Reading an interface one replacement at a time: a minibinder on a Nudix hydrolase domain

The most distinctive residue of this site is a methionine near the end of a helix. It is greasy and exposed, and two negatively charged glutamates follow it directly. A binder that settles here has to satisfy oil and charge side by side. The target is a Nudix hydrolase domain-containing protein, from a family of enzymes that typically cleave nucleoside diphosphates linked to other groups. The binder is a minibinder of three helices.

Target sequence: MAASTSDSGGAEVPQADPRLYPSRPFLAASVAVFRAGKVLLATRTKPPAATLFSLPGGLVEPGETLEQAALRELMEEVGVVAEVVGFVRHTEVIERDPDNRVVRHFVIATFAARWVSGEPAPSPEAGEVLFAEPGAIGGMAATRGLARIVAEAAAVLEAA
Starting binder sequence: NPDAEEAKRVVAEYNRVNRRLIRELKEAKRLLAEAGGDSPALKARIDAIFAEMGRERRYMFVRIMRALAKVRAVFTPEEYRRFIETDLSQ

Backbone model:
Amino acid sequence: MAASTSDSGGAEVPQADPRLYPSRPFLAASVAVFRAGKVLLATRTKPPAATLFSLPGGLVEPGETLEQAALRELMEEVGVVAEVVGFVRHTEVIERDPDNRVVRHFVIATFAARWVSGEPAPSPEAGEVLFAEPGAIGGMAATRGLARIVAEAAAVLEAA
Amino acid sequence: NPDAEEAKRVVAEYNRVNRRLIRELKEAKRLLAEAGGDSPALKARIDAIFAEMGRERRYMFVRIMRALAKVRAVFTPEEYRRFIETDLSQ
């Protein structure tokens, strides 16, 4: 850990989110799980995307492949087991403050998967969970780009 | 196939525990809402259910993924897909 990470501009905000003003990009993995034509979505309970629907996922831990991280996070967050069918795409999330400093930087690998088992349920990380029609996402409070990446994931499943 | 039967047993075990915890969570949340959201005892019960769910999910993830890997190693891709779609999709 770099010695300078503790002096982030003197802000009194407790180090509640160590991912702010990062010294490097964070690697994450997410998964679009389909059951009977519907996709599994969950809301986050923590900022910045609290109360918005998104795909289950989280940070890749050392020693994991991207798929392993996506499936582990899926199980931890919503209690679902799935089988990965294929890679969908990556997404880069880069947010800057008014002084043009990087506040957040994530590279997110997204996979398409078929539901295997487990009825989804909330967790401390996921407040509301459901299977939604892909066509209904446009009317939901959802993260930016969710409808597009879900459509792309559905196409991966159809091609498989 | 003994690996397929093992995977079915492991998944069924998870489904039984998961369904029970979901029922308990729903009931505790319902009671908390009836109490106007102001019951330390019900909040503590919900926290305990979440803790048990987390422990169960972490434990069962490893077991389920190992069991499915054994099935994948002995089935053709088509057999594996059919197994997932018919035998485990309960």

The methionine is the target's Met75, and the glutamates are Glu76 and Glu77. Beyond them lie a turn at Gly79, strands carrying Val81, Glu83, Val116 and Ser117, and a loop from Ala121 to Pro124. In the starting binder, Tyr14, Arg57 and Phe61 all rest against Met75. Every structure and every outcome below is computed: a structure prediction model scores the interface, and no experiment has confirmed any effect. Each candidate is compared with the template, the best-ranked design so far.

1. What happens when the binder's Phe50 loses its ring? In the template it lies against the target's Pro122, Ser123 and Pro124. The candidate carries F50S together with K29Y, M53F and S89M, three positions that make only slight contact, with Pro122, with Ala121 and Pro122, and with Trp115 and Val116 respectively. It ranks far lower, and the template stays. The model no longer settles on a reliable arrangement, so there are no new contacts to read. Serine is probably too small to cover the prolines as phenylalanine does, but four replacements arrive together and none can be blamed alone.

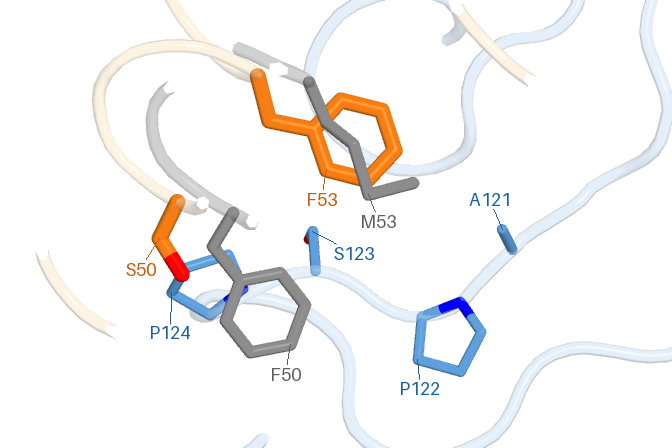
Close-up of F50S and M53F, with the old side chains in gray, the new ones in orange and the target's Ala121, Pro122, Ser123 and Pro124 in blue. Only one of the repeated predictions is pictured each time, with dashes for its possible hydrogen bonds; the discussion ignores those that don't recur across predictions.

2. Can the binder's Arg57 give up its charge? It lies along the target's Met75, Glu76, Val78 and Gly79, and its side chain hydrogen-bonds to the backbone of Glu76, Glu77 and Ala121. The candidate makes it methionine, R57M, and adds N15H, where Asn15 hydrogen-bonds to the target's Ser117. Predicted binding is greatly reduced, and the template is kept. No trustworthy pose remains. Methionine can still pack against grease, but it has neither the positive charge nor the hydrogen-bonding groups of arginine, which is a likely part of the loss. The change at Asn15 may contribute too.

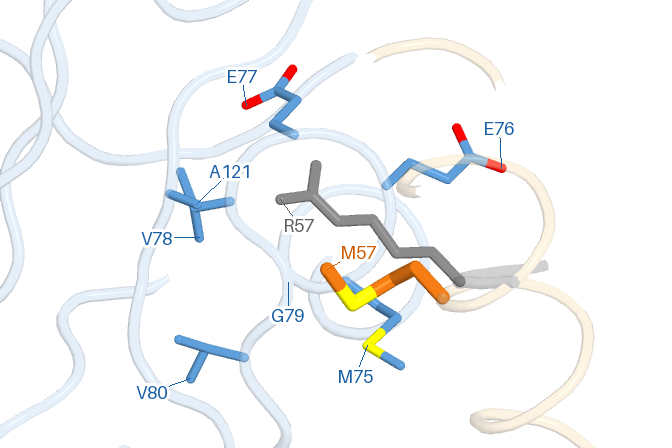
Close-up of R57M, laid onto the earlier design's pose, with the target's Met75, Glu76, Glu77, Val78, Gly79, Val80 and Ala121.

3. If charge matters at position 57, is lysine enough? This candidate pairs R57K with N15H, F61Y and R72Y. The binder's Phe61 packs on the target's Leu71, Arg72 and Met75, while the binder's own Arg72 forms a salt bridge, a pairing of opposite charges, with the target's Glu83. The answer is a large predicted loss, and the template does not change. Again the model offers no dependable placement. Lysine keeps the positive charge but has fewer hydrogen-bonding groups than arginine, so it may not replace the whole network. R72Y also removes a charge, and the set cannot be untangled.

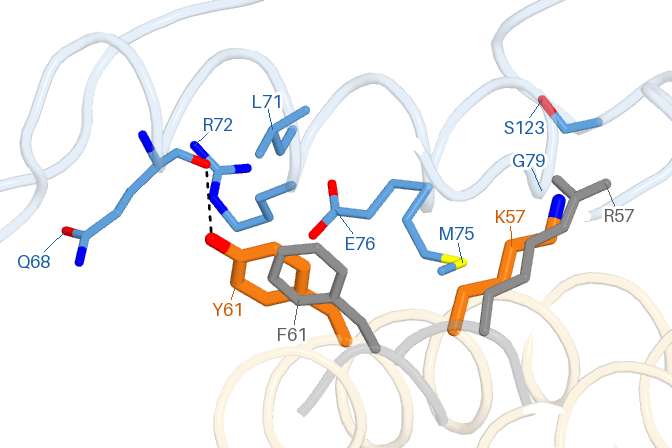
Close-up of R57K and F61Y, with the target's Gln68, Leu71, Arg72, Met75, Glu76, Gly79 and Ser123.

4. Would an aromatic ring at position 57 make up for the missing charge by gripping Met75? R57F tests it with little else in the way, since the other replacement, Q90P, sits at the chain's end, where Gln90 has no steady contact with the target. The candidate ranks far lower, and the template stands. Its pose is not reliable either. A phenylalanine beside two glutamates offers no charge and no hydrogen bond, which plausibly explains the fall. Because Gln90 touches nothing steadily, this is the clearest hint so far that Arg57 matters, though not a strict proof.

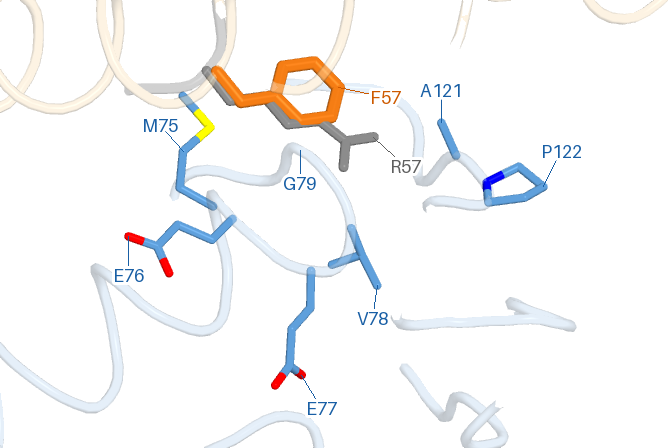
Close-up of R57F, with the target's Met75, Glu76, Glu77, Val78, Gly79, Ala121 and Pro122.

5. How much do the greasy contacts tolerate reshaping? Here the binder's Ile22, packed on the target's Glu119 and Ala121, becomes threonine (I22T). Phe61, on Leu71, Arg72 and Met75, becomes methionine (F61M). M65L alters a residue that grazes Leu71 and Val81, and S89Y one that grazes Trp115 and Val116. The combination is computed to be strongly unfavorable, and the template remains. No confident arrangement survives. Losing the flat ring at position 61 may weaken the cover over Met75, but any of the four could be responsible.

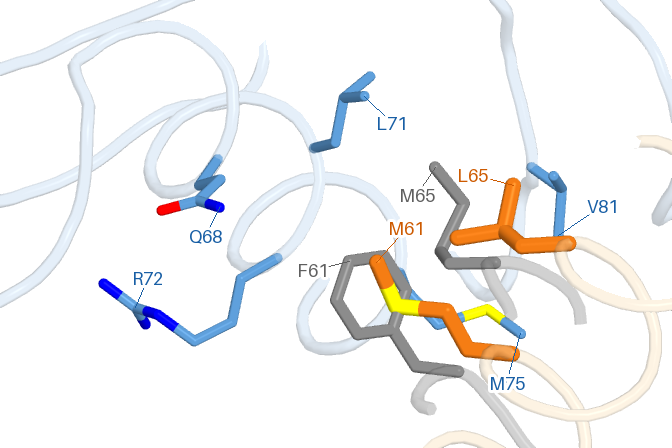
Close-up of F61M and M65L, with the target's Gln68, Leu71, Arg72, Met75 and Val81.

6. Is a larger ring at position 61 any better? F61W enlarges the side chain lying on the target's Leu71, Arg72 and Met75, and S89A trims a serine that only brushes Trp115 and Val116. The candidate ranks lower, though not drastically, so the template is retained. This time the pose is readable. Tryptophan packs on the same three residues, and Ala89 makes the same faint contacts. Elsewhere, the binder's Tyr80 loses its hydrogen bond to the target's Glu83. The bulkier ring may simply fit less well, but the contacts do not settle the matter.

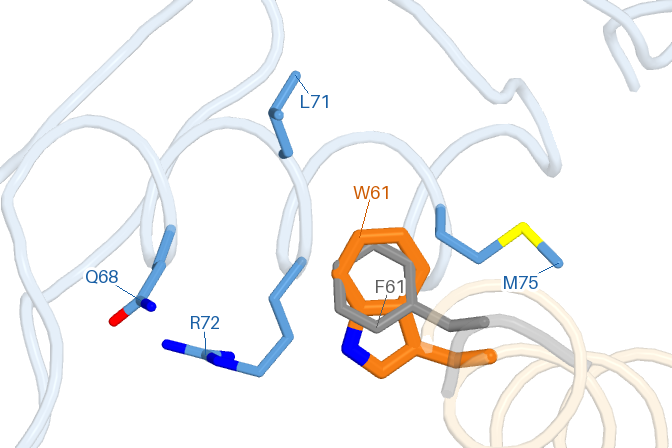
Close-up of F61W, with the target's Gln68, Leu71, Arg72 and Met75.

7. What if four polar and greasy positions shift at once? The binder's Tyr14 packs on Met75 and hydrogen-bonds to the backbone of Gly79, and it becomes tryptophan (Y14W). N15Q lengthens the partner of Ser117, L68I alters a light contact with Val81 and Val116, and R72L deletes the salt bridge to Glu83. Predicted binding is essentially unchanged, and the template is not replaced. Trp14 packs on Met75 and Gly79, Gln15 only grazes Ser117, and positions 68 and 72 lose steady contact. Arg57 gains a hydrogen bond to the backbone of Val78, while Tyr80 again loses its bond to Glu83. The salt bridge therefore looks dispensable, at least in this company.

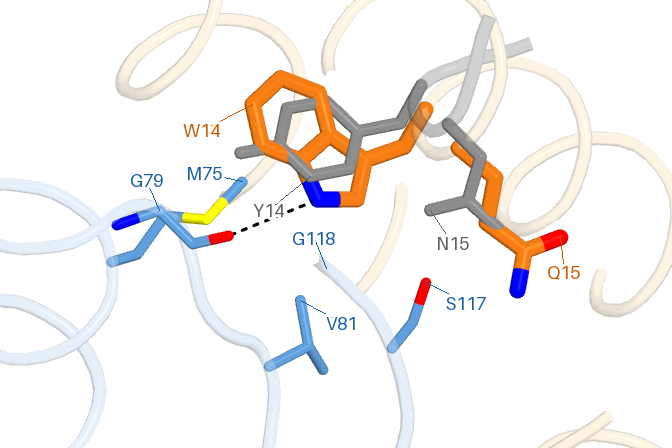
Close-up of Y14W and N15Q, with the target's Met75, Gly79, Val81, Ser117 and Gly118.

8. Does position 50 accept a ring with a polar tip? F50Y keeps the aromatic ring that lies on the target's Pro122, Ser123 and Pro124 and adds a hydroxyl. E56H comes with it, at a position with no steady target contact. The candidate ranks higher and becomes the new template. Tyr50 now packs on Ser123 and Pro124 only, His56 still touches nothing steadily, and Arg57 loses its hydrogen bonds to the backbone of Glu77 and Ala121. The contact list thus shrinks while the ranking rises, so it does not explain the gain. A polar hydroxyl may suit the loop near Ser123, but E56H could matter as well.

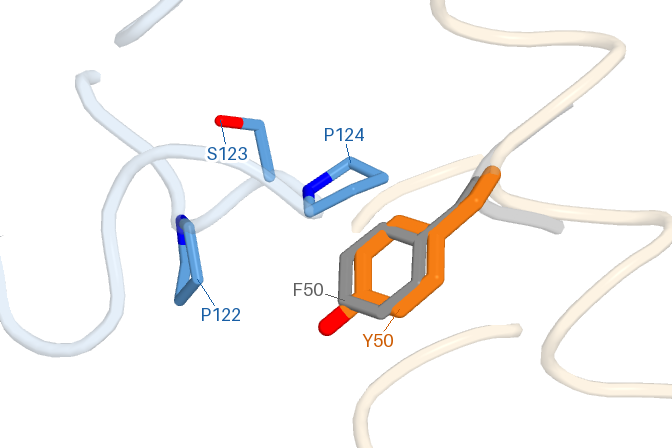
Close-up of F50Y, with the target's Pro122, Ser123 and Pro124.

9. Can tyrosine, both aromatic and polar, stand in for Arg57? In the new template, Arg57 packs on Met75, Glu76, Val78 and Gly79 and hydrogen-bonds to the backbone of Glu76. The candidate combines R57Y with I22R, where Ile22 packs on Ala121, M65Y, where Met65 grazes Leu71 and Val81, and I84S, where Ile84 packs on Val116. There is a large predicted loss, and the template holds. Tyr57 still packs on Met75, Glu76 and Gly79 but has no hydrogen bond. Arg22 packs on Glu119 and Ala121, Tyr65 packs on Leu71 and Val81 and bonds to the backbone of Ala82, and Ser84 merely grazes Glu83. New contacts do not rescue the candidate. The missing charge at 57 and the lost grease at 84 are both plausible causes.

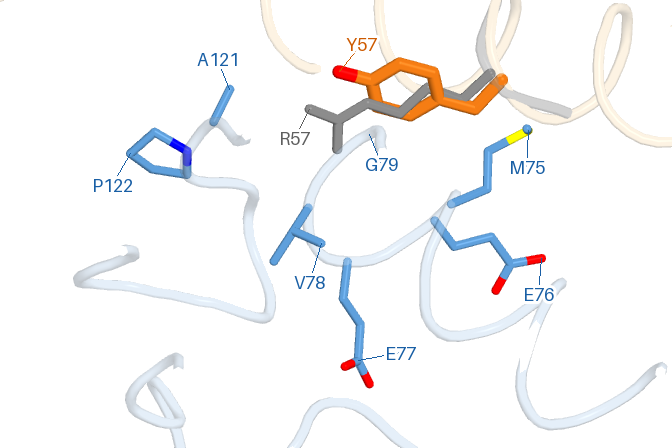
Close-up of R57Y, with the target's Met75, Glu76, Glu77, Val78, Gly79, Ala121 and Pro122.

10. What does a charge do against the strand? The binder's Ile64 packs on the target's Val81, and I64E places a carboxylate there. Alongside come N18H, where Asn18 grazes Gly79 and Glu119, L68Y, where Leu68 grazes Val81, and L88V, where Leu88 packs on Val116. The set is computed to be very unfavorable, and the template is unchanged. No reliable pose is left to inspect. Setting a negative charge against a greasy valine is the most suspicious step, yet the other three cannot be cleared.

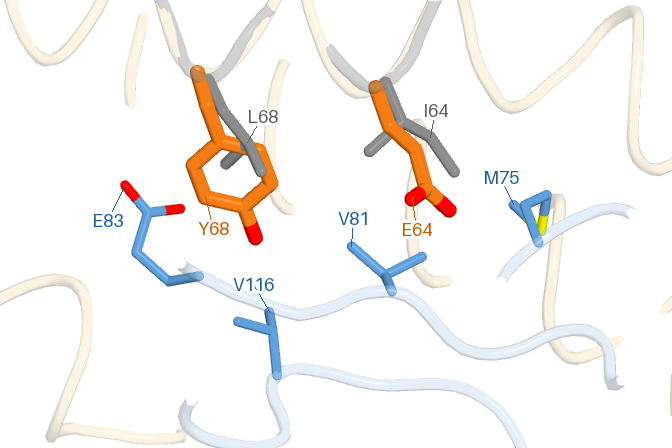
Close-up of I64E and L68Y, laid onto the earlier design's pose, with the target's Met75, Val81, Glu83 and Val116.

11. Does Phe61 need to stay purely greasy? F61Y adds a hydroxyl to the ring on Leu71, Arg72 and Met75, and R58M changes an arginine that only brushes Glu76. The candidate ranks level with the template, which therefore stays. Tyr61 packs on the same three residues, and Met58 now packs on the target's Arg72 and Glu76. Arg57 gains hydrogen bonds to the backbone of Glu77, Ala121 and Pro122 but no longer packs on Glu76. Keeping the aromatic ring probably preserves most of what position 61 provides.

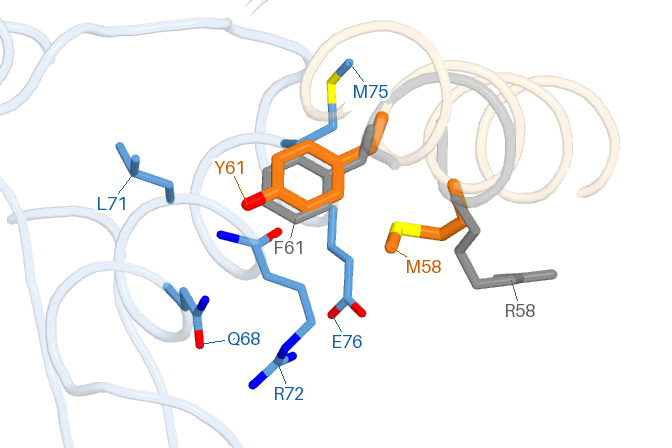
Close-up of F61Y and R58M, with the target's Gln68, Leu71, Arg72, Met75 and Glu76.

12. Can polar side chains take over the outer helices? Y14Q removes the ring that packs on Met75 and Gly79 and hydrogen-bonds to the backbone of Gly79. Y80R alters a tyrosine that packs on and hydrogen-bonds to Glu83. I84D and L88I change two residues packed on Val116. The candidate ranks far lower, leaving the template in place. The model finds no dependable arrangement. An aspartate facing greasy Val116, with Glu83 nearby, is a probable handicap, but the loss of the Tyr14 ring is an equally fair suspect.

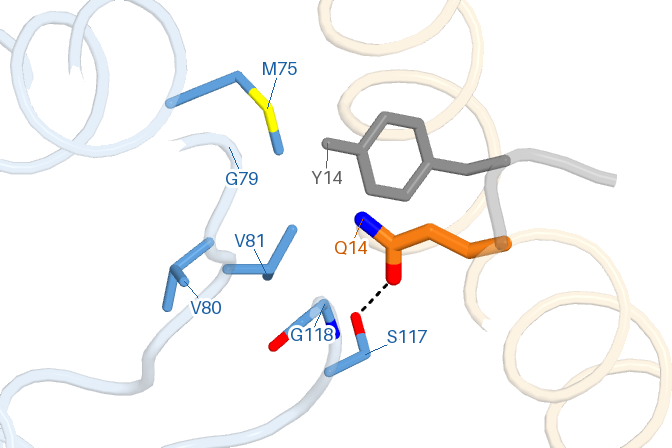
Close-up of Y14Q, with the target's Met75, Gly79, Val80, Val81, Ser117 and Gly118.

13. What is the ring of Tyr14 worth? Y14T removes it from Met75 and Gly79, while F61Y returns at the position facing Leu71, Arg72 and Met75. Predicted binding is greatly reduced, and the template persists. Thr14 has no steady contact at all, whereas Tyr61 keeps its packing and adds a hydrogen bond to the backbone of Gln68. F61Y was neutral beside R58M in the eleventh comparison, so suspicion falls on Y14T: threonine is likely too small to reach what tyrosine covers.

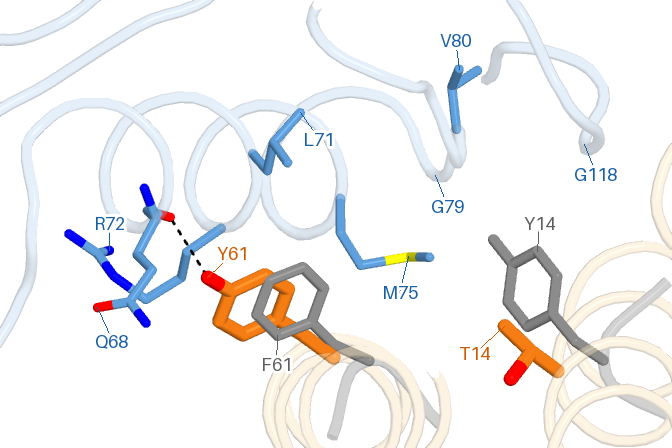
Close-up of F61Y and Y14T, with the target's Gln68, Leu71, Arg72, Met75, Gly79, Val80 and Gly118.

14. Is more packing around Ser117 helpful? N15F swaps the hydrogen bond to Ser117 for a ring, and N18H enlarges a residue that grazes Gly79 and Glu119. The outcome is a large predicted loss, and the template survives. Yet the contacts look richer: Phe15 packs on Val81, Ser117 and Gly118, and His18 packs on Gly79 and bonds to the backbone of Glu119. Arg57 does lose its packing on Val78. Giving up a polar partner for Ser117 may be costly, though the contacts do not explain so large a drop.

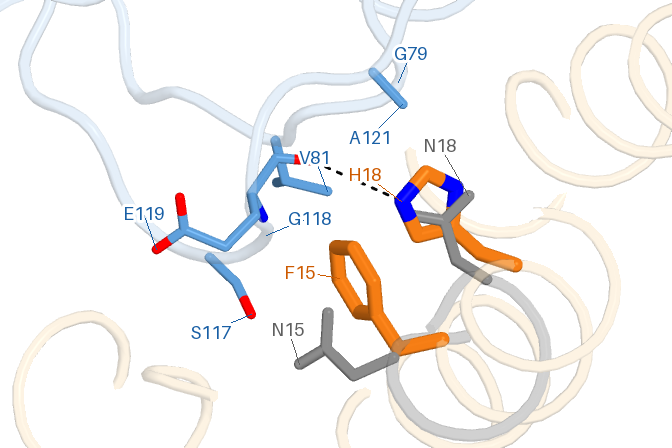
Close-up of N15F and N18H, with the target's Gly79, Val81, Ser117, Gly118, Glu119 and Ala121.

15. What if the interface turns more aromatic throughout? Y14W enlarges the ring on Met75 and Gly79, and Y50F removes the hydroxyl near Ser123 and Pro124. R81Y replaces an arginine close to the target's like-charged Arg114, and L88F changes the leucine on Val116. The candidate ranks lower, and the template is kept. Trp14 reaches Met75, Gly79, Val81, Ser117 and Gly118 but loses its hydrogen bond to Gly79. Phe50 regains Pro122, Tyr81 barely meets Arg114, Phe88 still packs on Val116, and Arg57 gains a bond to the backbone of Ala121. Added contact does not bring a better ranking, and the contacts do not say why.

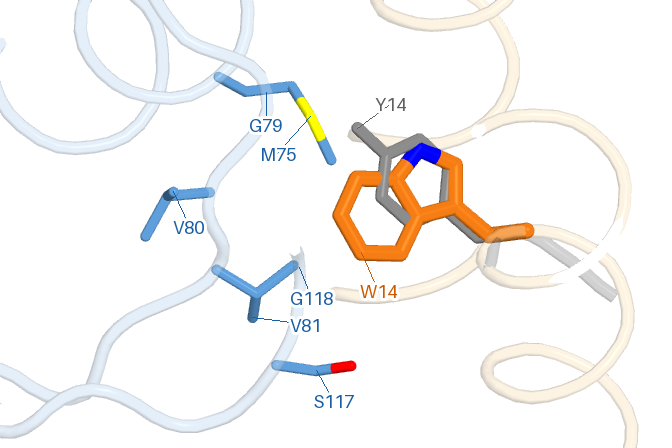
Close-up of Y14W, with the target's Met75, Gly79, Val80, Val81, Ser117 and Gly118.

16. Can changes mostly away from the target matter? D3K and A12G fall where the binder has no steady contact. R58K alters a light touch on Glu76, and M65Q a light touch on Leu71 and Val81. The candidate ranks higher and becomes the template. Lys58 still only grazes Glu76, Gln65 grazes Leu71 alone, and positions 3 and 12 remain without contact. Nothing at the interface accounts for the predicted gain, and no single replacement can claim it.

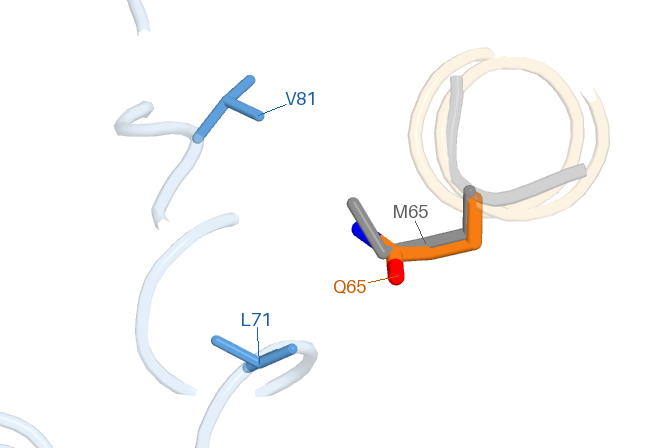
Close-up of M65Q, with the target's Leu71 and Val81.

17. And if both replacements sit off the interface? V10I adds a little grease and T86S removes a little, at positions without steady target contact. Predicted binding is unchanged, so the template stays. Neither new side chain reaches the target, and the one recorded shift is that Ile84 stops packing on Glu83. Such small changes of size, out of the target's reach, would be expected to do little.

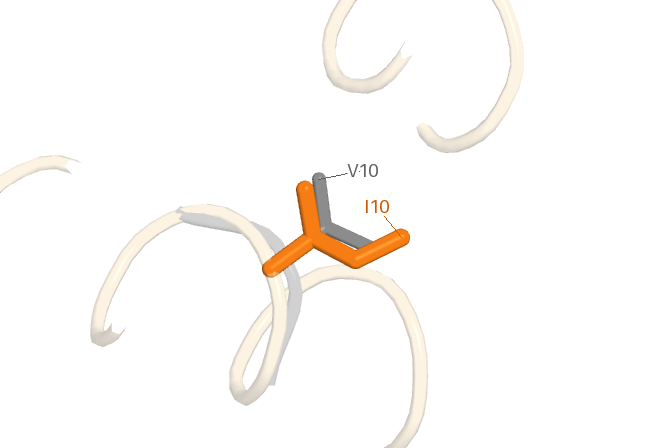
Close-up of V10I, where no target residue is close enough to be drawn.

18. Does R57Y fare better on this template? Arg57 still packs on Met75, Glu76, Val78 and Gly79 and bonds to the backbone of Glu76. I22N joins it, changing the isoleucine packed on Glu119 and Ala121. The pair ranks far lower, and the template is not displaced. No trustworthy pose emerges. Tyrosine brings no positive charge to the glutamates, and asparagine is less greasy than isoleucine, so either could be at fault.

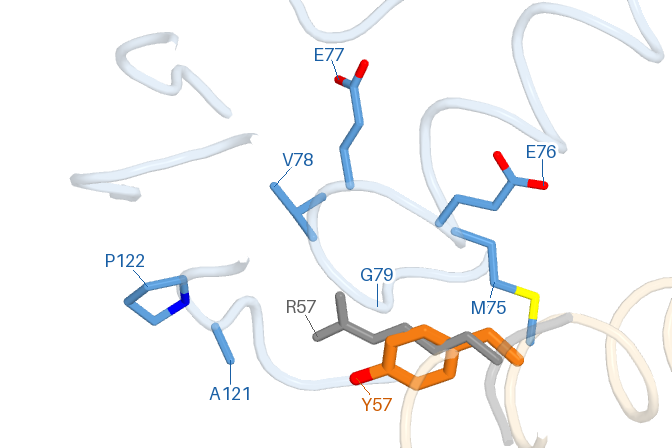
Close-up of R57Y, with the target's Met75, Glu76, Glu77, Val78, Gly79, Ala121 and Pro122.

The best design overall is therefore the template set by the sixteenth candidate. It differs from the start by D3K, A12G, F50Y, E56H, R58K and M65Q.

Final binder sequence: NPKAEEAKRVVGEYNRVNRRLIRELKEAKRLLAEAGGDSPALKARIDAIYAEMGRHRKYMFVRIQRALAKVRAVFTPEEYRRFIETDLSQ

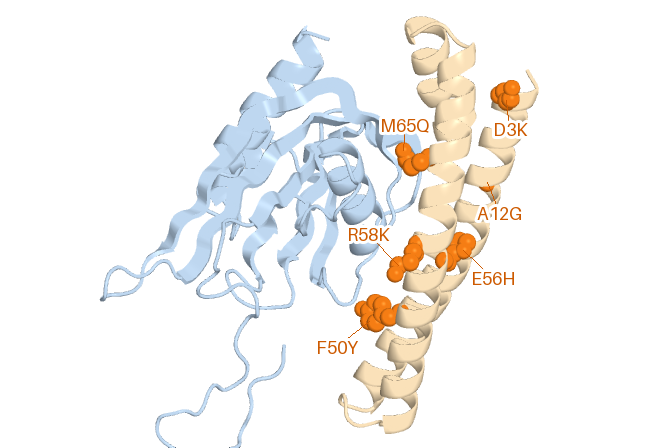
The whole final complex, with the target in pale blue, the binder in pale orange and the side chains that differ from the start as orange spheres.

What does this target want from a binder? Above all, the predictions favor an arginine at position 57, where charge and hydrogen bonds meet Glu76 and its neighbors. Lysine, methionine, phenylalanine and tyrosine all appear only in candidates that rank far lower, though never entirely alone. Around Met75, they favor aromatic rings at 14 and 61. Tyrosine is the safest choice at 14, since tryptophan gives mixed results and small or polar substitutes coincide with large losses. At 61, phenylalanine and tyrosine look interchangeable, while tryptophan and methionine appear only in lower-ranked sets. Position 50 favors a ring against Ser123 and Pro124, with tyrosine in the improved design.

Against Val81 and Val116, the greasy Ile64, Ile84 and Leu88 are best left alone, and acidic groups there are best avoided, although those tests were all combined. Position 15 favors a modest polar side chain facing Ser117, and Ile22 is prudently kept. The salt bridge from the binder's Arg72 to Glu83 seems optional. The broader lesson is that more contacts do not guarantee a better ranking, and some predicted gains come from places the contacts cannot explain.